Side-chain replacements in a minibinder against a Floccifex DUF1292 protein

The target was a DUF1292 domain-containing protein from Floccifex, possibly just one domain of it: MSSVQIDTYTIIDGTGKPIEVALMDVFEKDGIQYASVSEIIEDEIQDDLYIYRCQNEGMDMTFEEIKSDEEFNEVVKYYMSFYGFD

The starting design was a 93-residue minibinder: PSLVLEEYHREGGTIYARLRDLDSDPDNIRYLEIYASGNRVVFLVRTRNKIKPDIIEVPDMDDEIIEAIKELIENADGMSIDEIIDRLREILQ

Predicted starting complex, target first:
Amino acid sequence: MSSVQIDTYTIIDGTGKPIEVALMDVFEKDGIQYASVSEIIEDEIQDDLYIYRCQNEGMDMTFEEIKSDEEFNEVVKYYMSFYGFD
Amino acid sequence: PSLVLEEYHREGGTIYARLRDLDSDPDNIRYLEIYASGNRVVFLVRTRNKIKPDIIEVPDMDDEIIEAIKELIENADGMSIDEIIDRLREILQ
Repeated sequence: MSSVQIDTYTIIDGTGKPIEVALMDVFEKDGIQYASVSEIIEDEIQDDLYIYRCQNEGMDMTFEEIKSDEEFNEVVKYYMSFYGFD
Repeated sequence: PSLVLEEYHREGGTIYARLRDLDSDPDNIRYLEIYASGNRVVFLVRTRNKIKPDIIEVPDMDDEIIEAIKELIENADGMSIDEIIDRLREILQ
């Protein structure tokens, strides 16, 4: 028996549009939790990734857009250091 | 298209570079980022908290390849993202 469960969420993108996403990874940097998510279109997970701050709320998770370019650059650099590597 | 090197860092056998696309929308700046380490090069093009990473496996990564990547990055000003990616793929063949 094999079971793969991918958590999915509806979030508001940077233009105010609701999108459905699959949670791909959760990681922590400097005490802040982040998530990488991929959009789901017609039940297909897309290749592109979005990175958000995230917080667990009970059995759910909330996402917050990273507004600071400086924070986003540092988070992306951190994520790249282990993305695709071991 | 007009890239400018915004950040460059080299520690031991790793390279990180971030190039800013000066022709991009100031409300949605486009970047090309390159991370070379071990037997891999990871690069991505991104805007608006959205990234699209790509990976090139380089089984025979050596100092000559690392230096070629460094030279490409140092001479990237004024190039387009597509030109850099094409040159990077040529170096890594």

All structures and outcomes here were computed, and none was checked by experiment.

The binder laid its sheet across a target helix, with E33, V42 and L44 against target M80 and R46 against target F72 and N73. At the sheet's edge, binder I51 made a backbone hydrogen bond with target L49, and binder K50 formed a salt bridge with target D48. Each step was made on the parent sequence, meaning the best design up to then.

Step 1. Y31R with E33K was less likely to bind, by the model. In the binder's third strand, Y31 had made no steady contact, while E33 had rested on target M80. The variant could not be placed reliably, so neither replacement could be singled out.

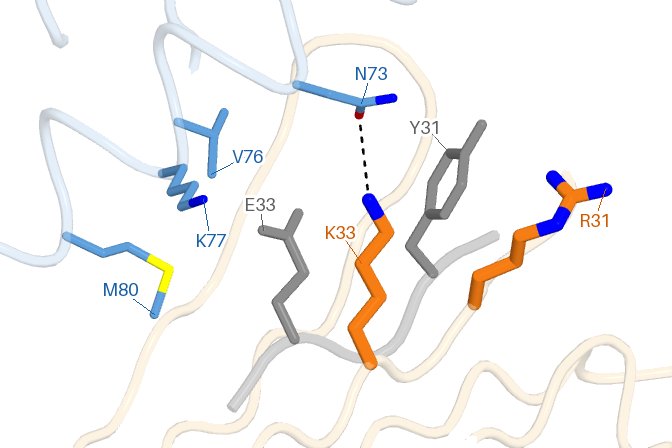
Y31R and E33K near target N73, V76, K77 and M80, with old side chains gray, new ones orange and target residues blue. Only one of the repeated predictions is pictured each time, with dashes for its possible hydrogen bonds; the text goes by what most predictions agree on, which may be fewer bonds.

Step 2. K50H with I51Y left predicted affinity about level, and the parent stayed. On the binder's edge strand, histidine traded the salt bridge with target D48 for a hydrogen bond. Tyrosine kept the backbone bond to target L49, lost target Y79 and hydrogen-bonded to target S36. Gains and losses may have cancelled.

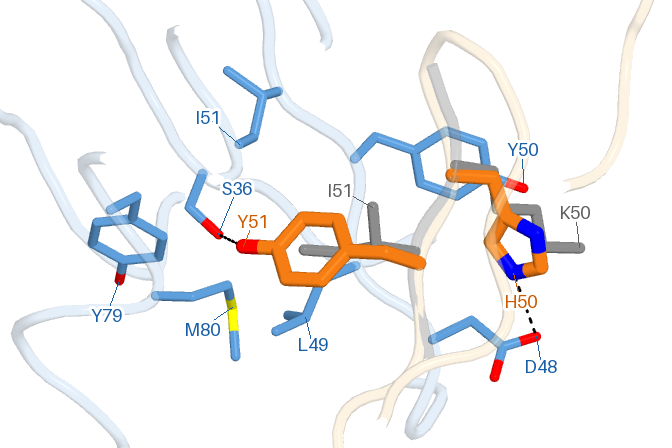
K50H and I51Y with target S36, D48, L49 and Y79.

Step 3. For Y35W with K52F, the predicted effect was negative. Binder Y35 had lain against target S81 and F85, and K52 had grazed target D48. Larger rings might have crowded either site, but no dependable pose emerged to show it.

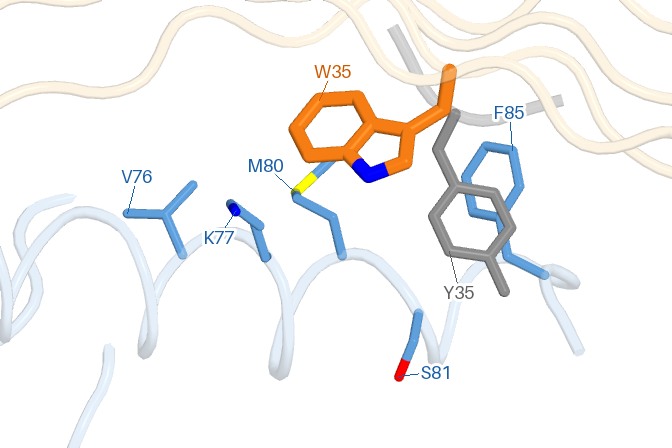
Y35W beside target M80, S81 and F85.

Step 4. I34Q scored below the parent sequence. Binder I34 had only brushed target M80, and the variant's placement was uncertain. Isoleucine suits strands and hydrophobic cores, so glutamine may have unsettled the binder's own fold.

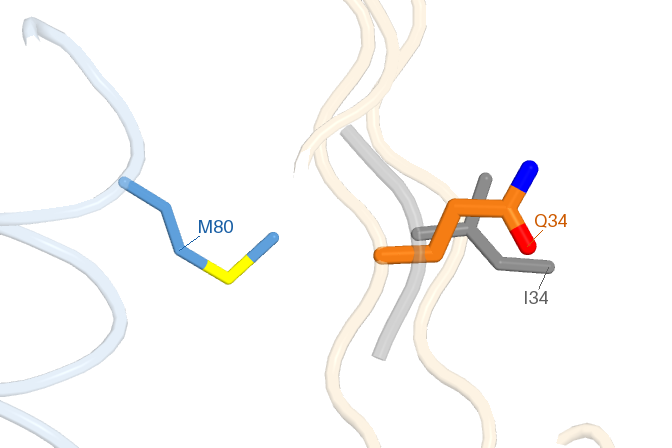
I34Q near target M80, with the variant laid onto the earlier pose.

Step 5. With Y31K, predicted affinity rose sharply. Where tyrosine had found no steady partner, lysine hydrogen-bonded to target N73, and binder L44 also gained contact with target V76. A flexible, positive side chain plausibly suited this polar end of the helix, near acidic target D69. K31 was carried forward.

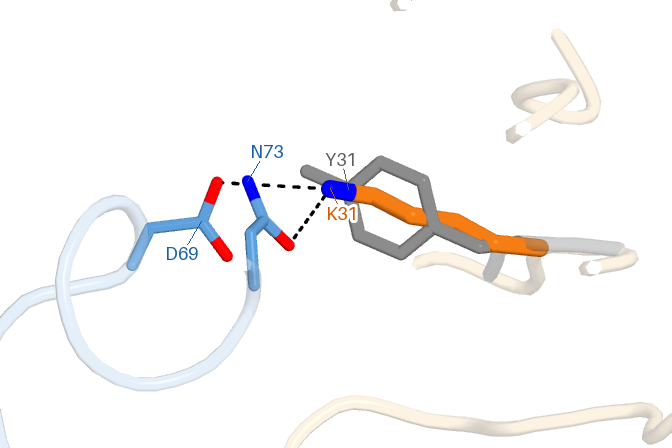
Y31K with target D69 and N73.

Step 6. K50R with I55K was expected to be a much weaker binder. Arginine preserved the salt bridge to target D48 and the packing on target Y50. Farther along the edge strand, lysine scarcely reached target Y83, which I55 had leaned on. Losing that hydrophobic contact seemed the likelier cause, though it was not tested alone.

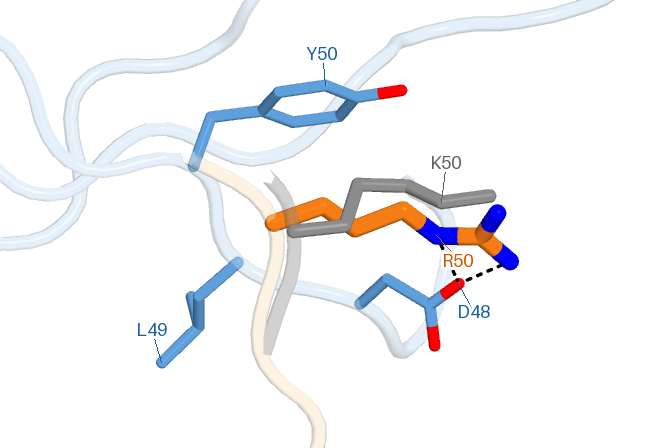
K50R with target D48, L49 and Y50.

Step 7. K31M, L44I and R46E together scored far below the parent. Binder I44 still covered target V76 and M80, but M31 and E46 both lost their hydrogen bonds to target N73, and E46 hardly met target F72. Removing positive charges and adding a negative one near target D69 probably hurt.

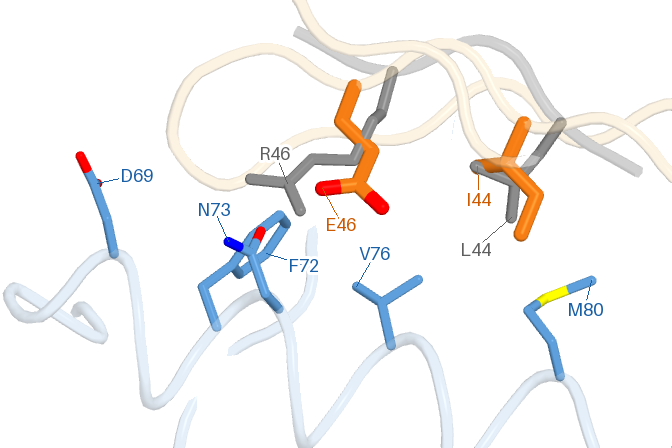
R46E and L44I with target D69, F72, N73, V76 and M80.

Step 8. Predicted affinity fell steeply with K52Q and I56Y. Binder K52 had only skimmed target D47 and D48, whereas glutamine hydrogen-bonded to the latter. Binder position 56 had no steady contact either way. The contacts did not explain the drop, though losing a positive charge beside those aspartates may have mattered.

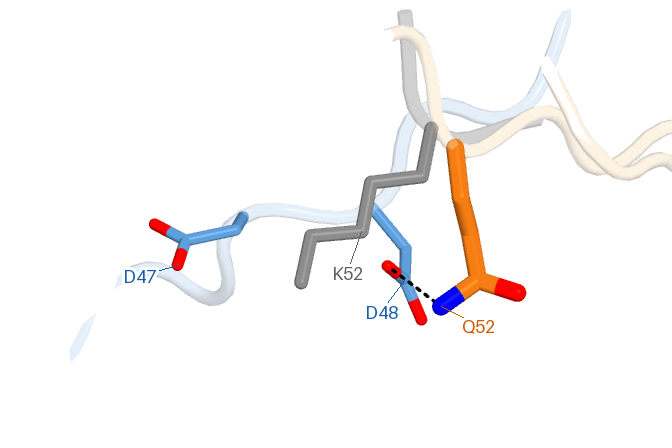
K52Q beside target D47 and D48.

Step 9. Y16Q, L44N and R48S made the design far less likely to bind, by the model. Binder Y16 had rested on target K77, L44 on target V76 and M80, and R48 lightly on target F72. No trustworthy pose remained. Polar asparagine facing a hydrophobic patch was one suspect among the replacements.

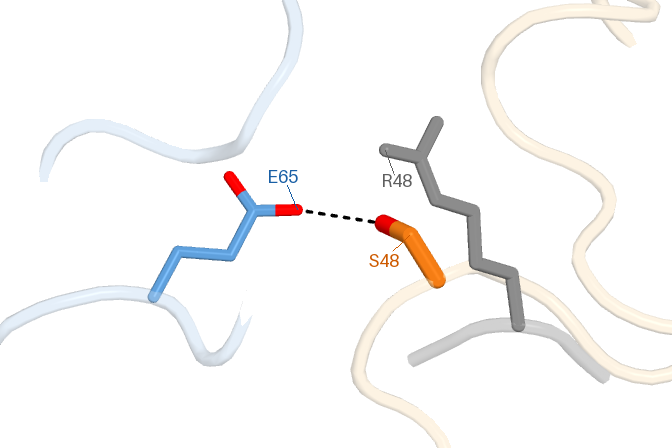
R48S near target E65.

Step 10. The predicted effect of L44V with E90R was negative. In the binder's fourth strand, the shorter valine held on to target M80 but no longer reached target V76. Binder position 90, on a helix, had no steady contact before or after, so the lost reach was the more direct explanation.

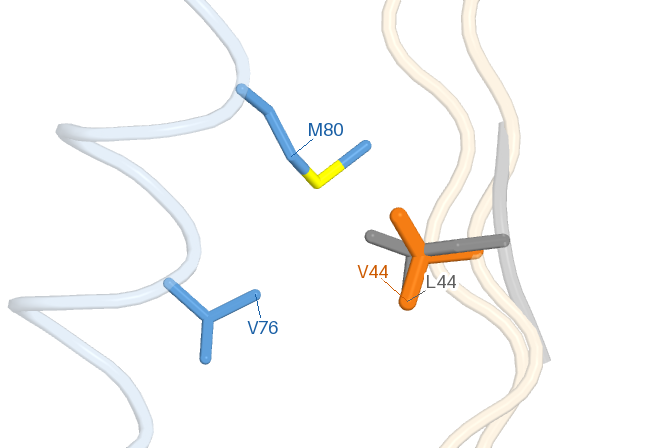
L44V with target V76 and M80.

Step 11. N49P alone was expected to be a far weaker binder. N49, in the loop before the binder's edge strand, had touched target Y50, and the variant had no reliable placement. Proline restricts the backbone and removes its amide hydrogen, but the structural cause here remained unclear.

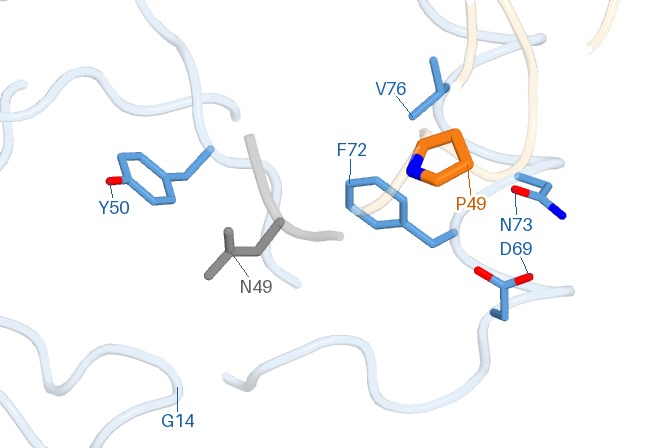
N49P near target Y50 and F72, with the variant laid onto the earlier pose.

Step 12. P53M scored about even with the parent and was not kept. Methionine retained proline's contact with target Y83 but not with target L49. Elsewhere, binder I51 left target Y79, while binder K52 gained a salt bridge with target D47. This edge position appeared to tolerate another nonpolar side chain.

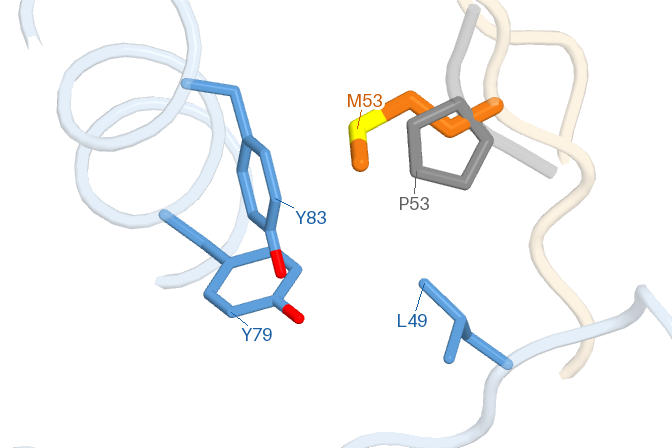
P53M with target L49, Y79 and Y83.

Step 13. With R46L, P53M and E67D, predicted affinity dropped a long way. Binder L46 lay against target F72 and V76 but could not replace arginine's hydrogen bond to target N73. Binder M53 again touched target Y83, and position 67 stayed clear of the interface. Since P53M alone had been neutral, suspicion fell on losing R46, consistent with step 7.

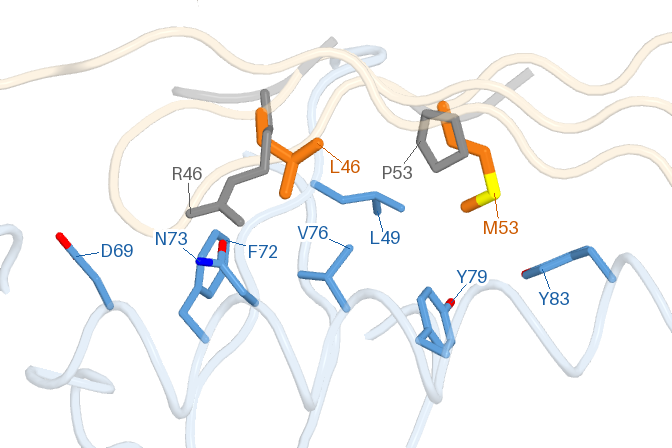
R46L and P53M with target F72, N73, V76 and Y83.

Step 14. I29P, Y35F and N49P together were more likely to bind, by the model, and became the parent sequence. Binder position 29 still made no steady contact, and F35 added target G84 to its packing on target M80 and S81. Binder P49 touched target Y50 and Y52 and made a backbone hydrogen bond with target I51. Its neighbor R48 gained a salt bridge to target D69, a bond to the target I66 backbone and packing on target F72. The loop seemed better seated, but given step 11, any benefit from P49 evidently depended on its companions.

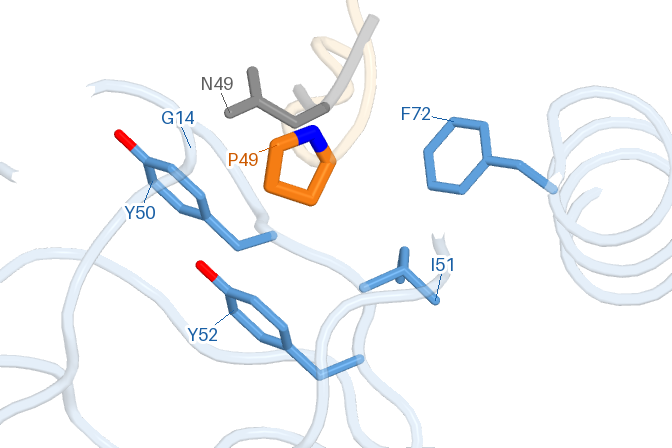
N49P with target Y50, I51, Y52 and F72.

Step 15. Y16R with P49D scored below the new parent. Binder R16 left target K77 for a hydrogen bond to the target D86 backbone, and binder D49 lost proline's packing and its bond to target I51. The whole binder shifted, breaking the salt bridge between its E7 and target K77. Either replacement could have driven the move.

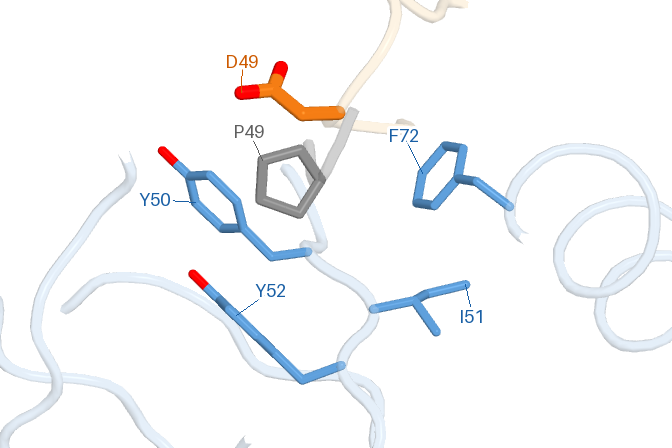
P49D with target Y50, I51, Y52 and F72.

Step 16. F35Y with I55L had a positive predicted effect, and both were carried forward. The restored tyrosine kept target M80 and S81 but lost target G84, while leucine, like isoleucine, sat on target Y83. Binder R40 regained target F85, and binder R48 added a hydrogen bond to the target K67 backbone. Small adjustments in fit may have accounted for the gain.

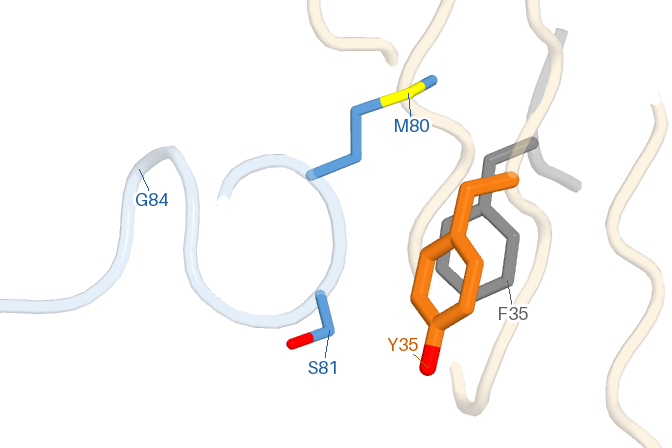
F35Y with target M80, S81 and G84.

Step 17. H9T with Y35F made no clear difference to predicted affinity, so the parent stayed. Binder T9 grazed target K77, where histidine had made no steady contact, and F35 met target M80 and S81 just as tyrosine had. The hydroxyl looked dispensable, which hinted, without proof, that L55 had mattered more in step 16.

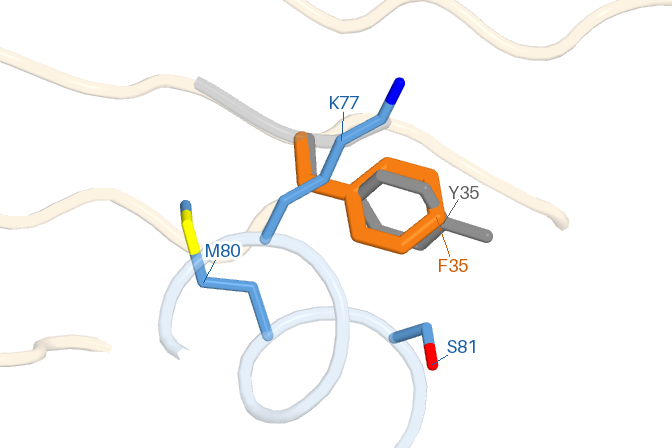
Y35F with target K77, M80 and S81.

The best design came from step 16 and differed from the start by I29P, Y31K, N49P and I55L: PSLVLEEYHREGGTIYARLRDLDSDPDNPRKLEIYASGNRVVFLVRTRPKIKPDLIEVPDMDDEIIEAIKELIENADGMSIDEIIDRLREILQ

Its interface was modelled with confidence, and it was expected to be a much stronger binder than the starting design.

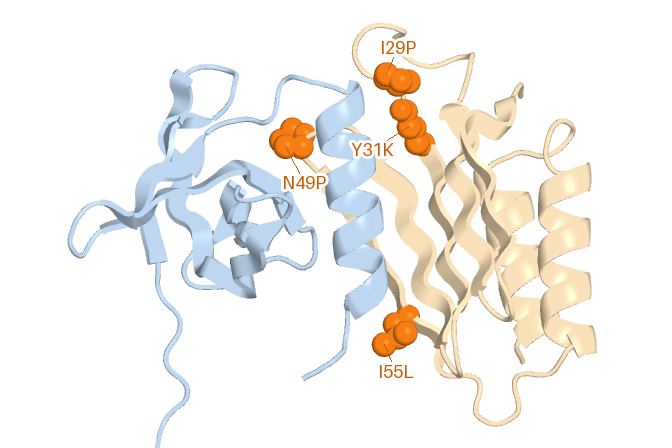
The final complex, with the target pale blue, the binder pale orange and side chains that differ from the start as orange spheres.

The predictions favored positive, hydrogen-bonding side chains around target D69 and N73. Binder K31, R46 and R48 all ended in salt bridges with that aspartate, and K31 was the only gain traced to a single replacement. Along the target helix, they favored leucine at binder 44, spanning target V76 and M80, and tyrosine or phenylalanine at binder 35.

At the sheet's edge, they favored backbone pairing with target L49 and I51, lysines at binder 50 and 52 near target D48, and nonpolar residues at binder 53 and 55 against target Y83. Proline at binder 49 was favored only alongside other changes.

The predictions argued against glutamine at binder 34. With less certainty, because these came in combinations, they also argued against removing R46, shortening L44 or making it polar, and placing tryptophan at binder 35, aspartate at 49 or lysine at 55.